The target is the phage tail terminator-like protein of Bilophila wadsworthia.

Target sequence: MSKQADYIAECLVKAYLDGGFNLPTAYENWAFSKPGPDEPWAALFLLPDKPRPVTLGPHGEDEHRGILQVDLHYPLNSGTAGINAKYNELASWFTAGRRFIHNGTGVSVRSCGRGRGREDDGWWTVPVSINWYSKLHRGV

Starting binder: GESASSLEALIALSIARNIYLIAARKYRKTGSKKAVKKEFKKLAKANKKQVLLAMKSPFAKRLKKWIKKQKDGVSASLKKFILRLFKEFAKSQ

Computed backbone of the complex, before any changes:
């Protein structure tokens, strides 16, 4: 068991919380009570990719990587200024090259971008993708 | 702390923050502490495990600090009221 890999997930959630986005936030496989239709909210998804070796041998390093996805949900028929401003907050916080450190483990942002807005279940929804990476000592 | 326990605690803290945000918005809409208390009870019951975890040391202190820092148009008195609701809920369990 590698505590460093577990620390990556903690680091990303802590970084999101420290960003101060002030949206009620849903997490995978946890109960969530959506706010009323005139209130924005977010959903967070941790999407790890498989590690790849950076160096060889049992004491080398692997690059862990993945996406922290933040789905922004804003009231329908209210234009896009609010959701766009929130995306800009996320992109400014998760700027390329920024490094977050938690319990000695560093996670770096490779990029932050967004997809197309669309209606989803009564909300105007914009998916935000934060591509992250972390080089960790290969565990035994 | 331990990674699995620590992740669950961070998520529980976030869920407690959700409850605060929704409760504070309820006050801004209604001006009513009664409406806030009703909304809080509904949300806390739906998220009992997470609220109890967030109210354990040291996470309770972190939640309190975060609530005090919010620039959300509600008074310090209302923030203290909501904090008391968290404490009363946790004690009643």

All structures and all gains or losses in binding described here are computed predictions, and none has been checked by experiment.

## Mutant 1: L10K+Q50L

Binder L10, in helix 1, packs against target E10 and L17, while binder Q50, in helix 3, touches target W30. Predicted binding is sharply reduced, and the starting binder remains the working design.

K10 lies against target K14 and hydrogen-bonds to H102, and L50 still touches W30. Binder R17 loses its hydrogen bond to the target L17 backbone. Trading a hydrophobic contact for a positive charge beside K14 may be costly, but the effects of the two edits cannot be separated.

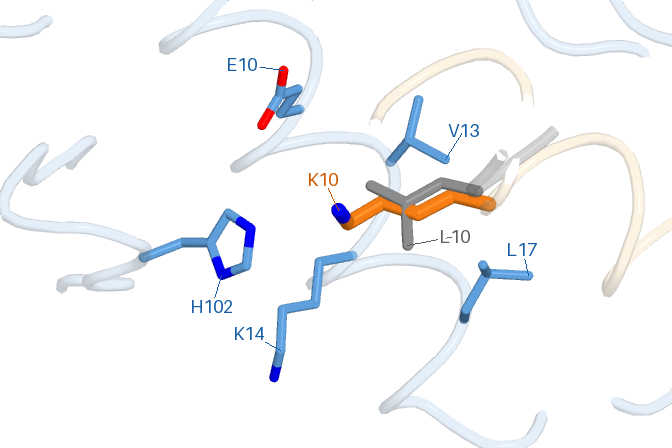
L10K near target E10, V13, K14, L17 and H102, with the old side chain in gray, the new one in orange and the target residues in blue. The close-ups each come from a single predicted structure, whose polar contacts are dashed; the text follows the consensus of the predictions, so the two can differ.

## Mutant 2: N18T

Binder N18, in helix 1, contacts target P24 and T25 and hydrogen-bonds to the T25 backbone. The mutant is expected to be a weaker binder and is set aside.

T18 keeps the hydrogen bond and the P24 contact but no longer packs against T25, while binder R25 now touches P24. The shorter, branched threonine probably fits this target loop less closely.

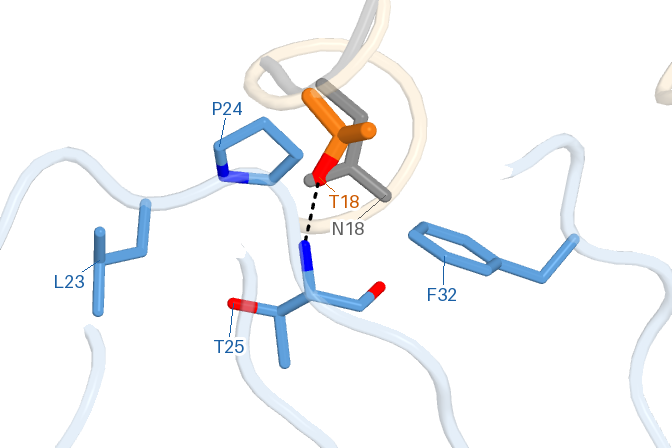
N18T with target L23, P24, T25 and F32.

## Mutant 3: I11L

Binder I11, in helix 1, rests on the aromatic rings of target Y27 and W30. The edit is predicted to destabilize the complex, so I11 stays.

Leucine retains both contacts and also reaches target V13, so lost contacts do not explain the result. The shape of isoleucine may simply suit these rings better.

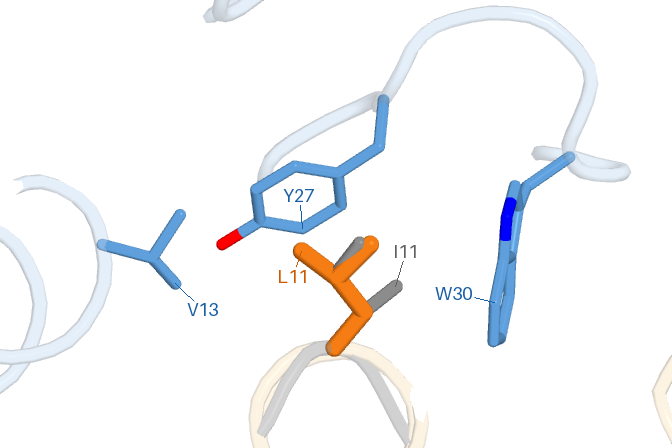
I11L with target V13, Y27 and W30.

## Mutant 4: S3D

Binder S3, in the N-terminal loop, has no lasting contact with the target. Predicted binding is essentially unchanged, and the edit is not kept.

D3 also stays clear of the target. Elsewhere, binder R25 gains a salt bridge to target D38, binder K29 loses one to E39, and binder I22 leaves P24, with no apparent net effect.

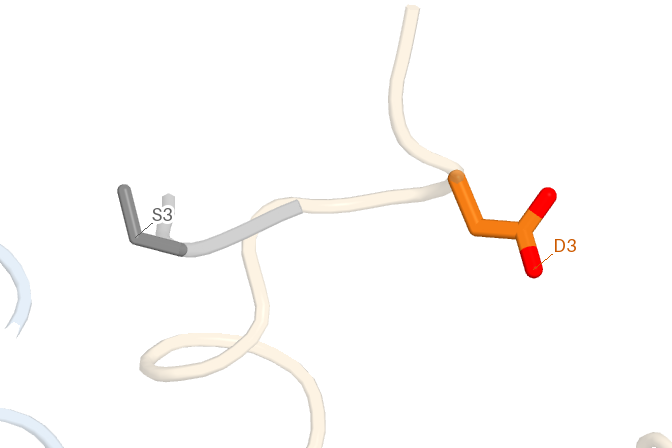
S3D, with the old binder overlaid on the new pose and no target residue near enough to show.

## Mutant 5: S14N+K71F

Binder S14, in helix 1, sits against target L17 and Y27 and hydrogen-bonds to Y27. Binder K71 lies in a loop and does not engage the target. The mutant is far inferior by the score, and neither edit is retained.

N14 makes the same contacts as serine, and F71 finds no partner on the target. The contacts alone do not reveal which edit is responsible.

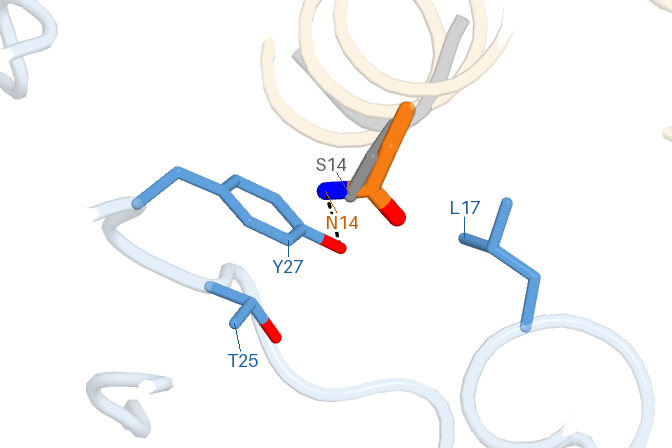
S14N from the double mutant, with target L17, T25 and Y27.

## Mutant 6: S14N

The same edit at binder S14, which faces target L17 and Y27, is now made alone. It is expected to reduce affinity greatly, and the working design keeps serine.

S14N is thus enough to produce a large predicted loss without K71F. Since the contacts and the hydrogen bond persist, a plausible cause is that the larger amide crowds a tight space between the helix and the target.

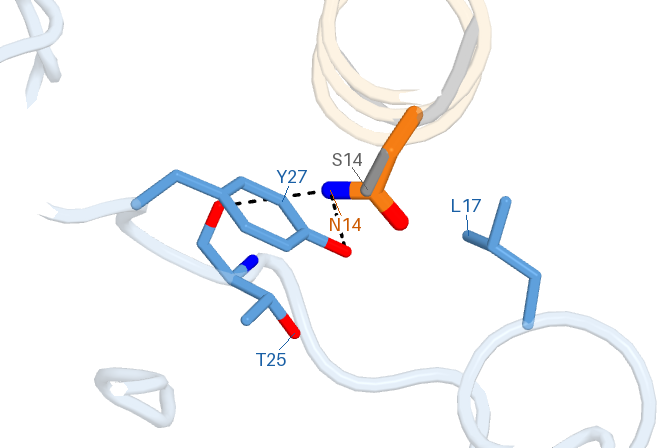
S14N alone, with target L17, T25 and Y27.

## Mutant 7: L21F

Binder L21, in helix 1, packs along the target loop at N22, L23 and P24. Predicted binding is reduced, and the mutant is dropped.

F21 touches N22 and L23 but not P24, and binder I22 also loses P24. The rigid ring probably follows the contour of this loop less well than leucine does.

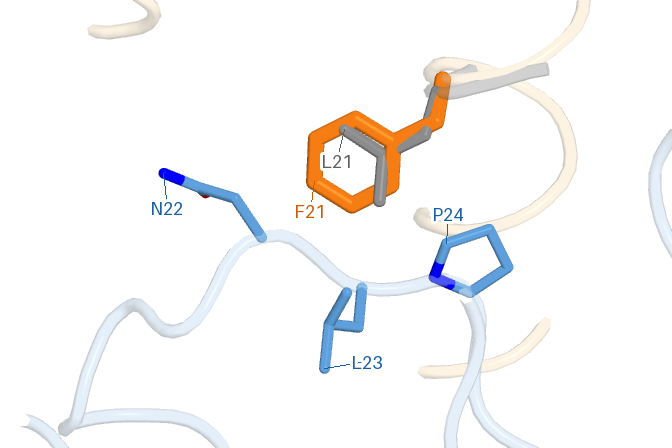
L21F with target N22, L23 and P24.

## Mutant 8: L10Y

This edit returns to binder L10, which lies against target E10 and L17. The mutant is comparable to the working design by the score and does not replace it.

Y10 keeps L17 and exchanges E10 for target K14 and H102, while binder I22 loses P24. The site appears to have room for a large uncharged ring, whose new contacts may offset those given up.

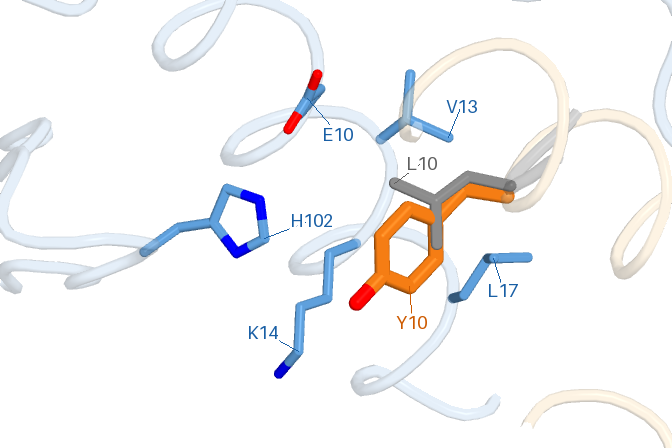
L10Y with target E10, V13, K14, L17 and H102.

## Mutant 9: I15V

Binder I15, in helix 1, touches target W30. A weaker binder is expected from this edit, which is not adopted.

V15 makes no consistent contact with the target. Valine gives up the reach to W30 while keeping a β-branched side chain, which is generally less favorable in a helix, and the combination may account for the loss.

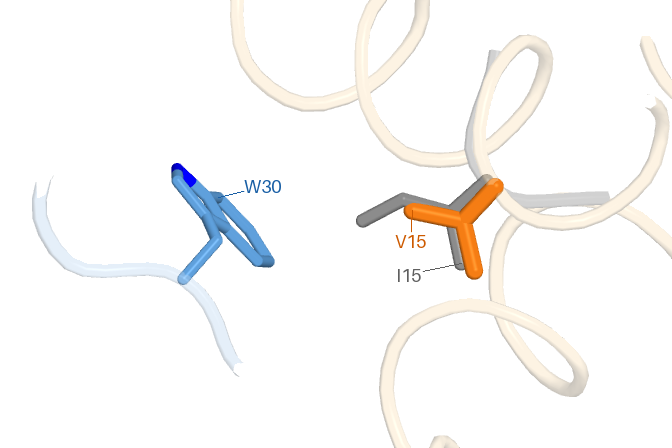
I15V with target W30.

## Mutant 10: I15M

Binder I15, with its W30 contact, is next replaced by methionine. Predicted binding is improved, and this mutant becomes the working design.

M15 reaches both target Y27 and W30. Binder R25 gains a salt bridge to D38, while the binder's I22 and K29 lose P24 and E39, respectively. The same shifts brought no benefit in mutant 4, so the gain more likely comes from the flexible, unbranched methionine, which suits a helix and can adapt to the rings.

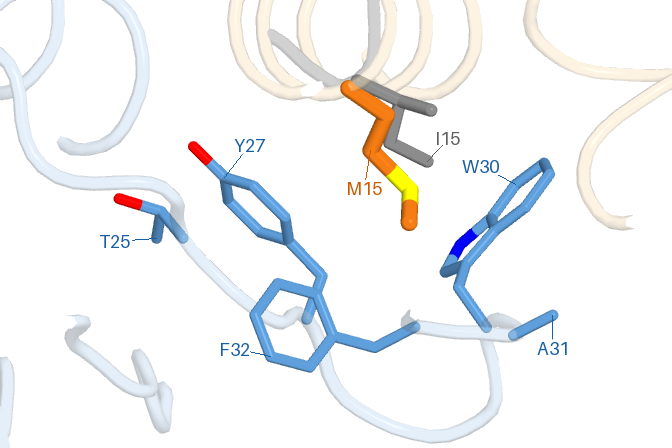
I15M with target T25, Y27, W30, A31 and F32.

## Mutant 11: S3D

In the new working design, binder S3 contacts target D6 and Y7 and hydrogen-bonds to D6. Its replacement leaves predicted binding about the same, so serine stays.

D3 has no persistent target contact. The serine's interactions therefore seem to contribute little, as might be expected of a mobile chain end.

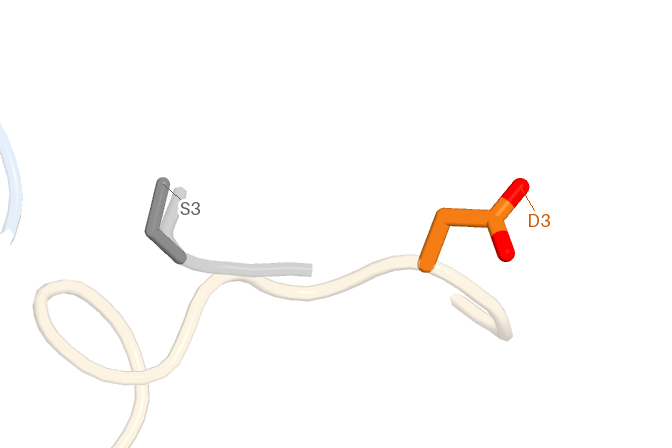
S3D in the M15 background, with the old binder overlaid on the new pose and no target residue within drawing range.

## Mutant 12: M15S

Binder M15 packs against target Y27 and W30. The edit is expected to enhance affinity and is carried into the working design.

S15 itself makes no stable contact, but the interface shifts around it. Binder L10 gains target K14, binder I22 gains P35, and binder N47 hydrogen-bonds to S33. Binder S3 leaves D6 and Y7, and binder R17 loses its backbone hydrogen bond.

A small residue may let the binder settle differently. With serine and methionine both ahead of isoleucine and valine, avoiding β-branching seems to matter more here than touching W30.

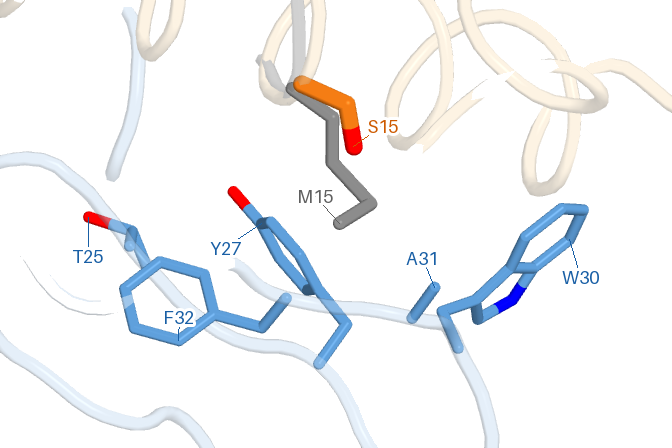
M15S with target T25, Y27, W30, A31 and F32.

## Mutant 13: A4S

Binder A4, in the N-terminal loop, makes no sustained contact with the target. No appreciable change in binding is predicted, and alanine is retained.

S4 is equally uninvolved, so the added hydroxyl presumably faces solvent.

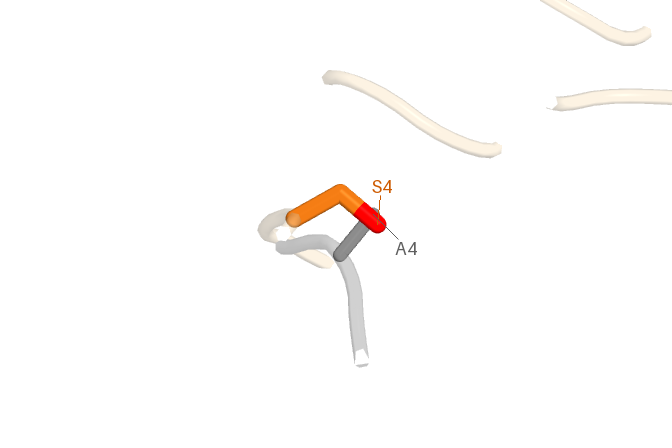
A4S, with no target residue close enough to appear.

## Mutant 14: I22M

Binder I22, in helix 1, now packs against target P35. The mutant is expected to bind about as well as the working design, which stays as it is.

M22 preserves the P35 contact. Either hydrophobic side chain appears adequate to cover the proline ring.

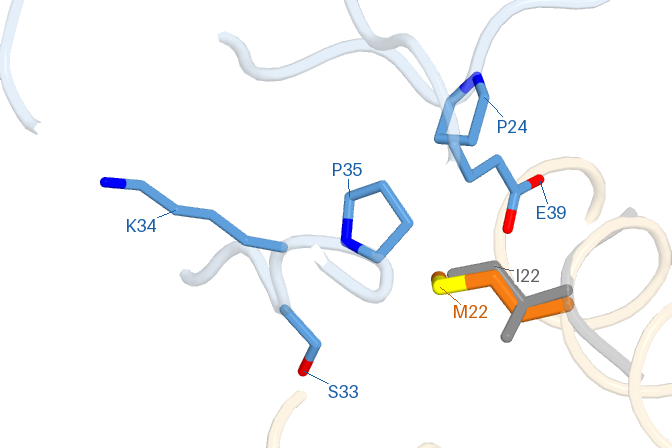
I22M with target P24, S33, K34, P35 and E39.

## Mutant 15: E2S+S3D

Neither E2 nor S3, both in the binder's N-terminal loop, holds a contact with the target in the working design. Predicted binding is effectively unchanged, and the edits are left out.

S2 remains free, while D3 comes near the like charge of target E10. Any repulsion is probably weak at this flexible terminus.

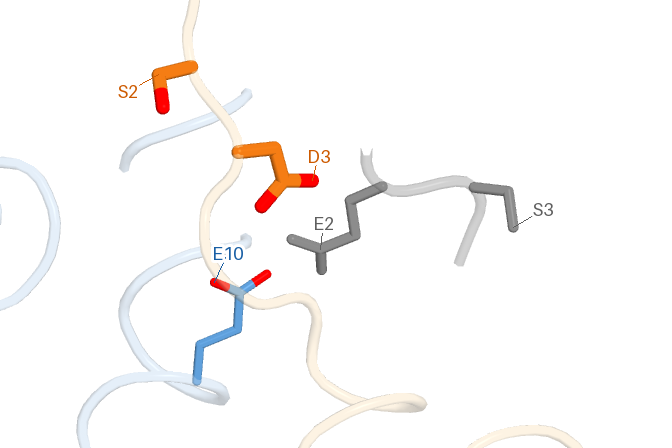
E2S+S3D near target E10, with the old binder overlaid on the new pose.

## Mutant 16: S14G+R25N

Binder S14 packs against target L17 and Y27 and hydrogen-bonds to Y27. Binder R25, farther along helix 1, forms a salt bridge with target E39. Together the edits are predicted to stabilize the complex, and both are kept.

G14 only grazes L17 and Y27, and N25 contacts E39 through a hydrogen bond instead of a salt bridge. Binder R17 recovers its hydrogen bond to the target L17 backbone. Glycine may allow the helix a closer approach, consistent with the penalty for asparagine at position 14, but neither edit is tested alone.

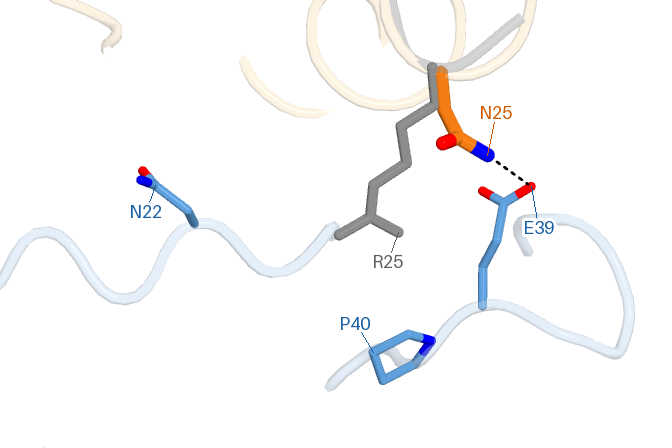
R25N from the double mutant, with target N22, E39 and P40.

## The resulting design

Mutant 16 is the best design overall and differs from the start by S14G+I15S+R25N. It is far superior to the starting binder by the score, and its interface is predicted with confidence.

Final binder: GESASSLEALIALGSARNIYLIAANKYRKTGSKKAVKKEFKKLAKANKKQVLLAMKSPFAKRLKKWIKKQKDGVSASLKKFILRLFKEFAKSQ

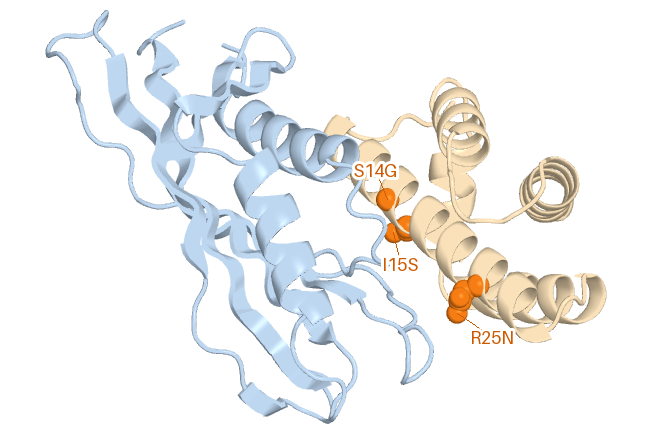
The final complex, with the target in pale blue, the binder in pale orange and the side chains that differ from the start as orange spheres.

## What the predictions favor

Binder helix 1 carries most of the interface. The predictions favor hydrophobic side chains along it: L7 against target A9, E10 and V13, leucine or tyrosine at position 10 against L17, isoleucine at 11 against Y27 and W30, leucine at 21 along N22 to P24, and isoleucine or methionine at 22 against P35. They also favor a small residue at 14 and, of those tried at 15, serine.

Polar contacts complete the modelled interface. Binder R17 and N18 hydrogen-bond to the target backbone at L17 and T25, binder S6 bonds to E10, and binder N25 and K29 meet the acidic D38–E39 patch. Beyond helix 1, the binder's K49, Q50 and L53 pack against target W30, and its N47 and Q70 bond to target S33 and N22. Many of these positions are never varied, so their preferences remain open.

The clearest edit to avoid is asparagine at binder position 14. The predictions also disfavor leucine at 11, β-branched residues at 15, threonine at 18, phenylalanine at 21 and the L10K+Q50L pair, while the edits tried at positions 2 to 4 make little difference.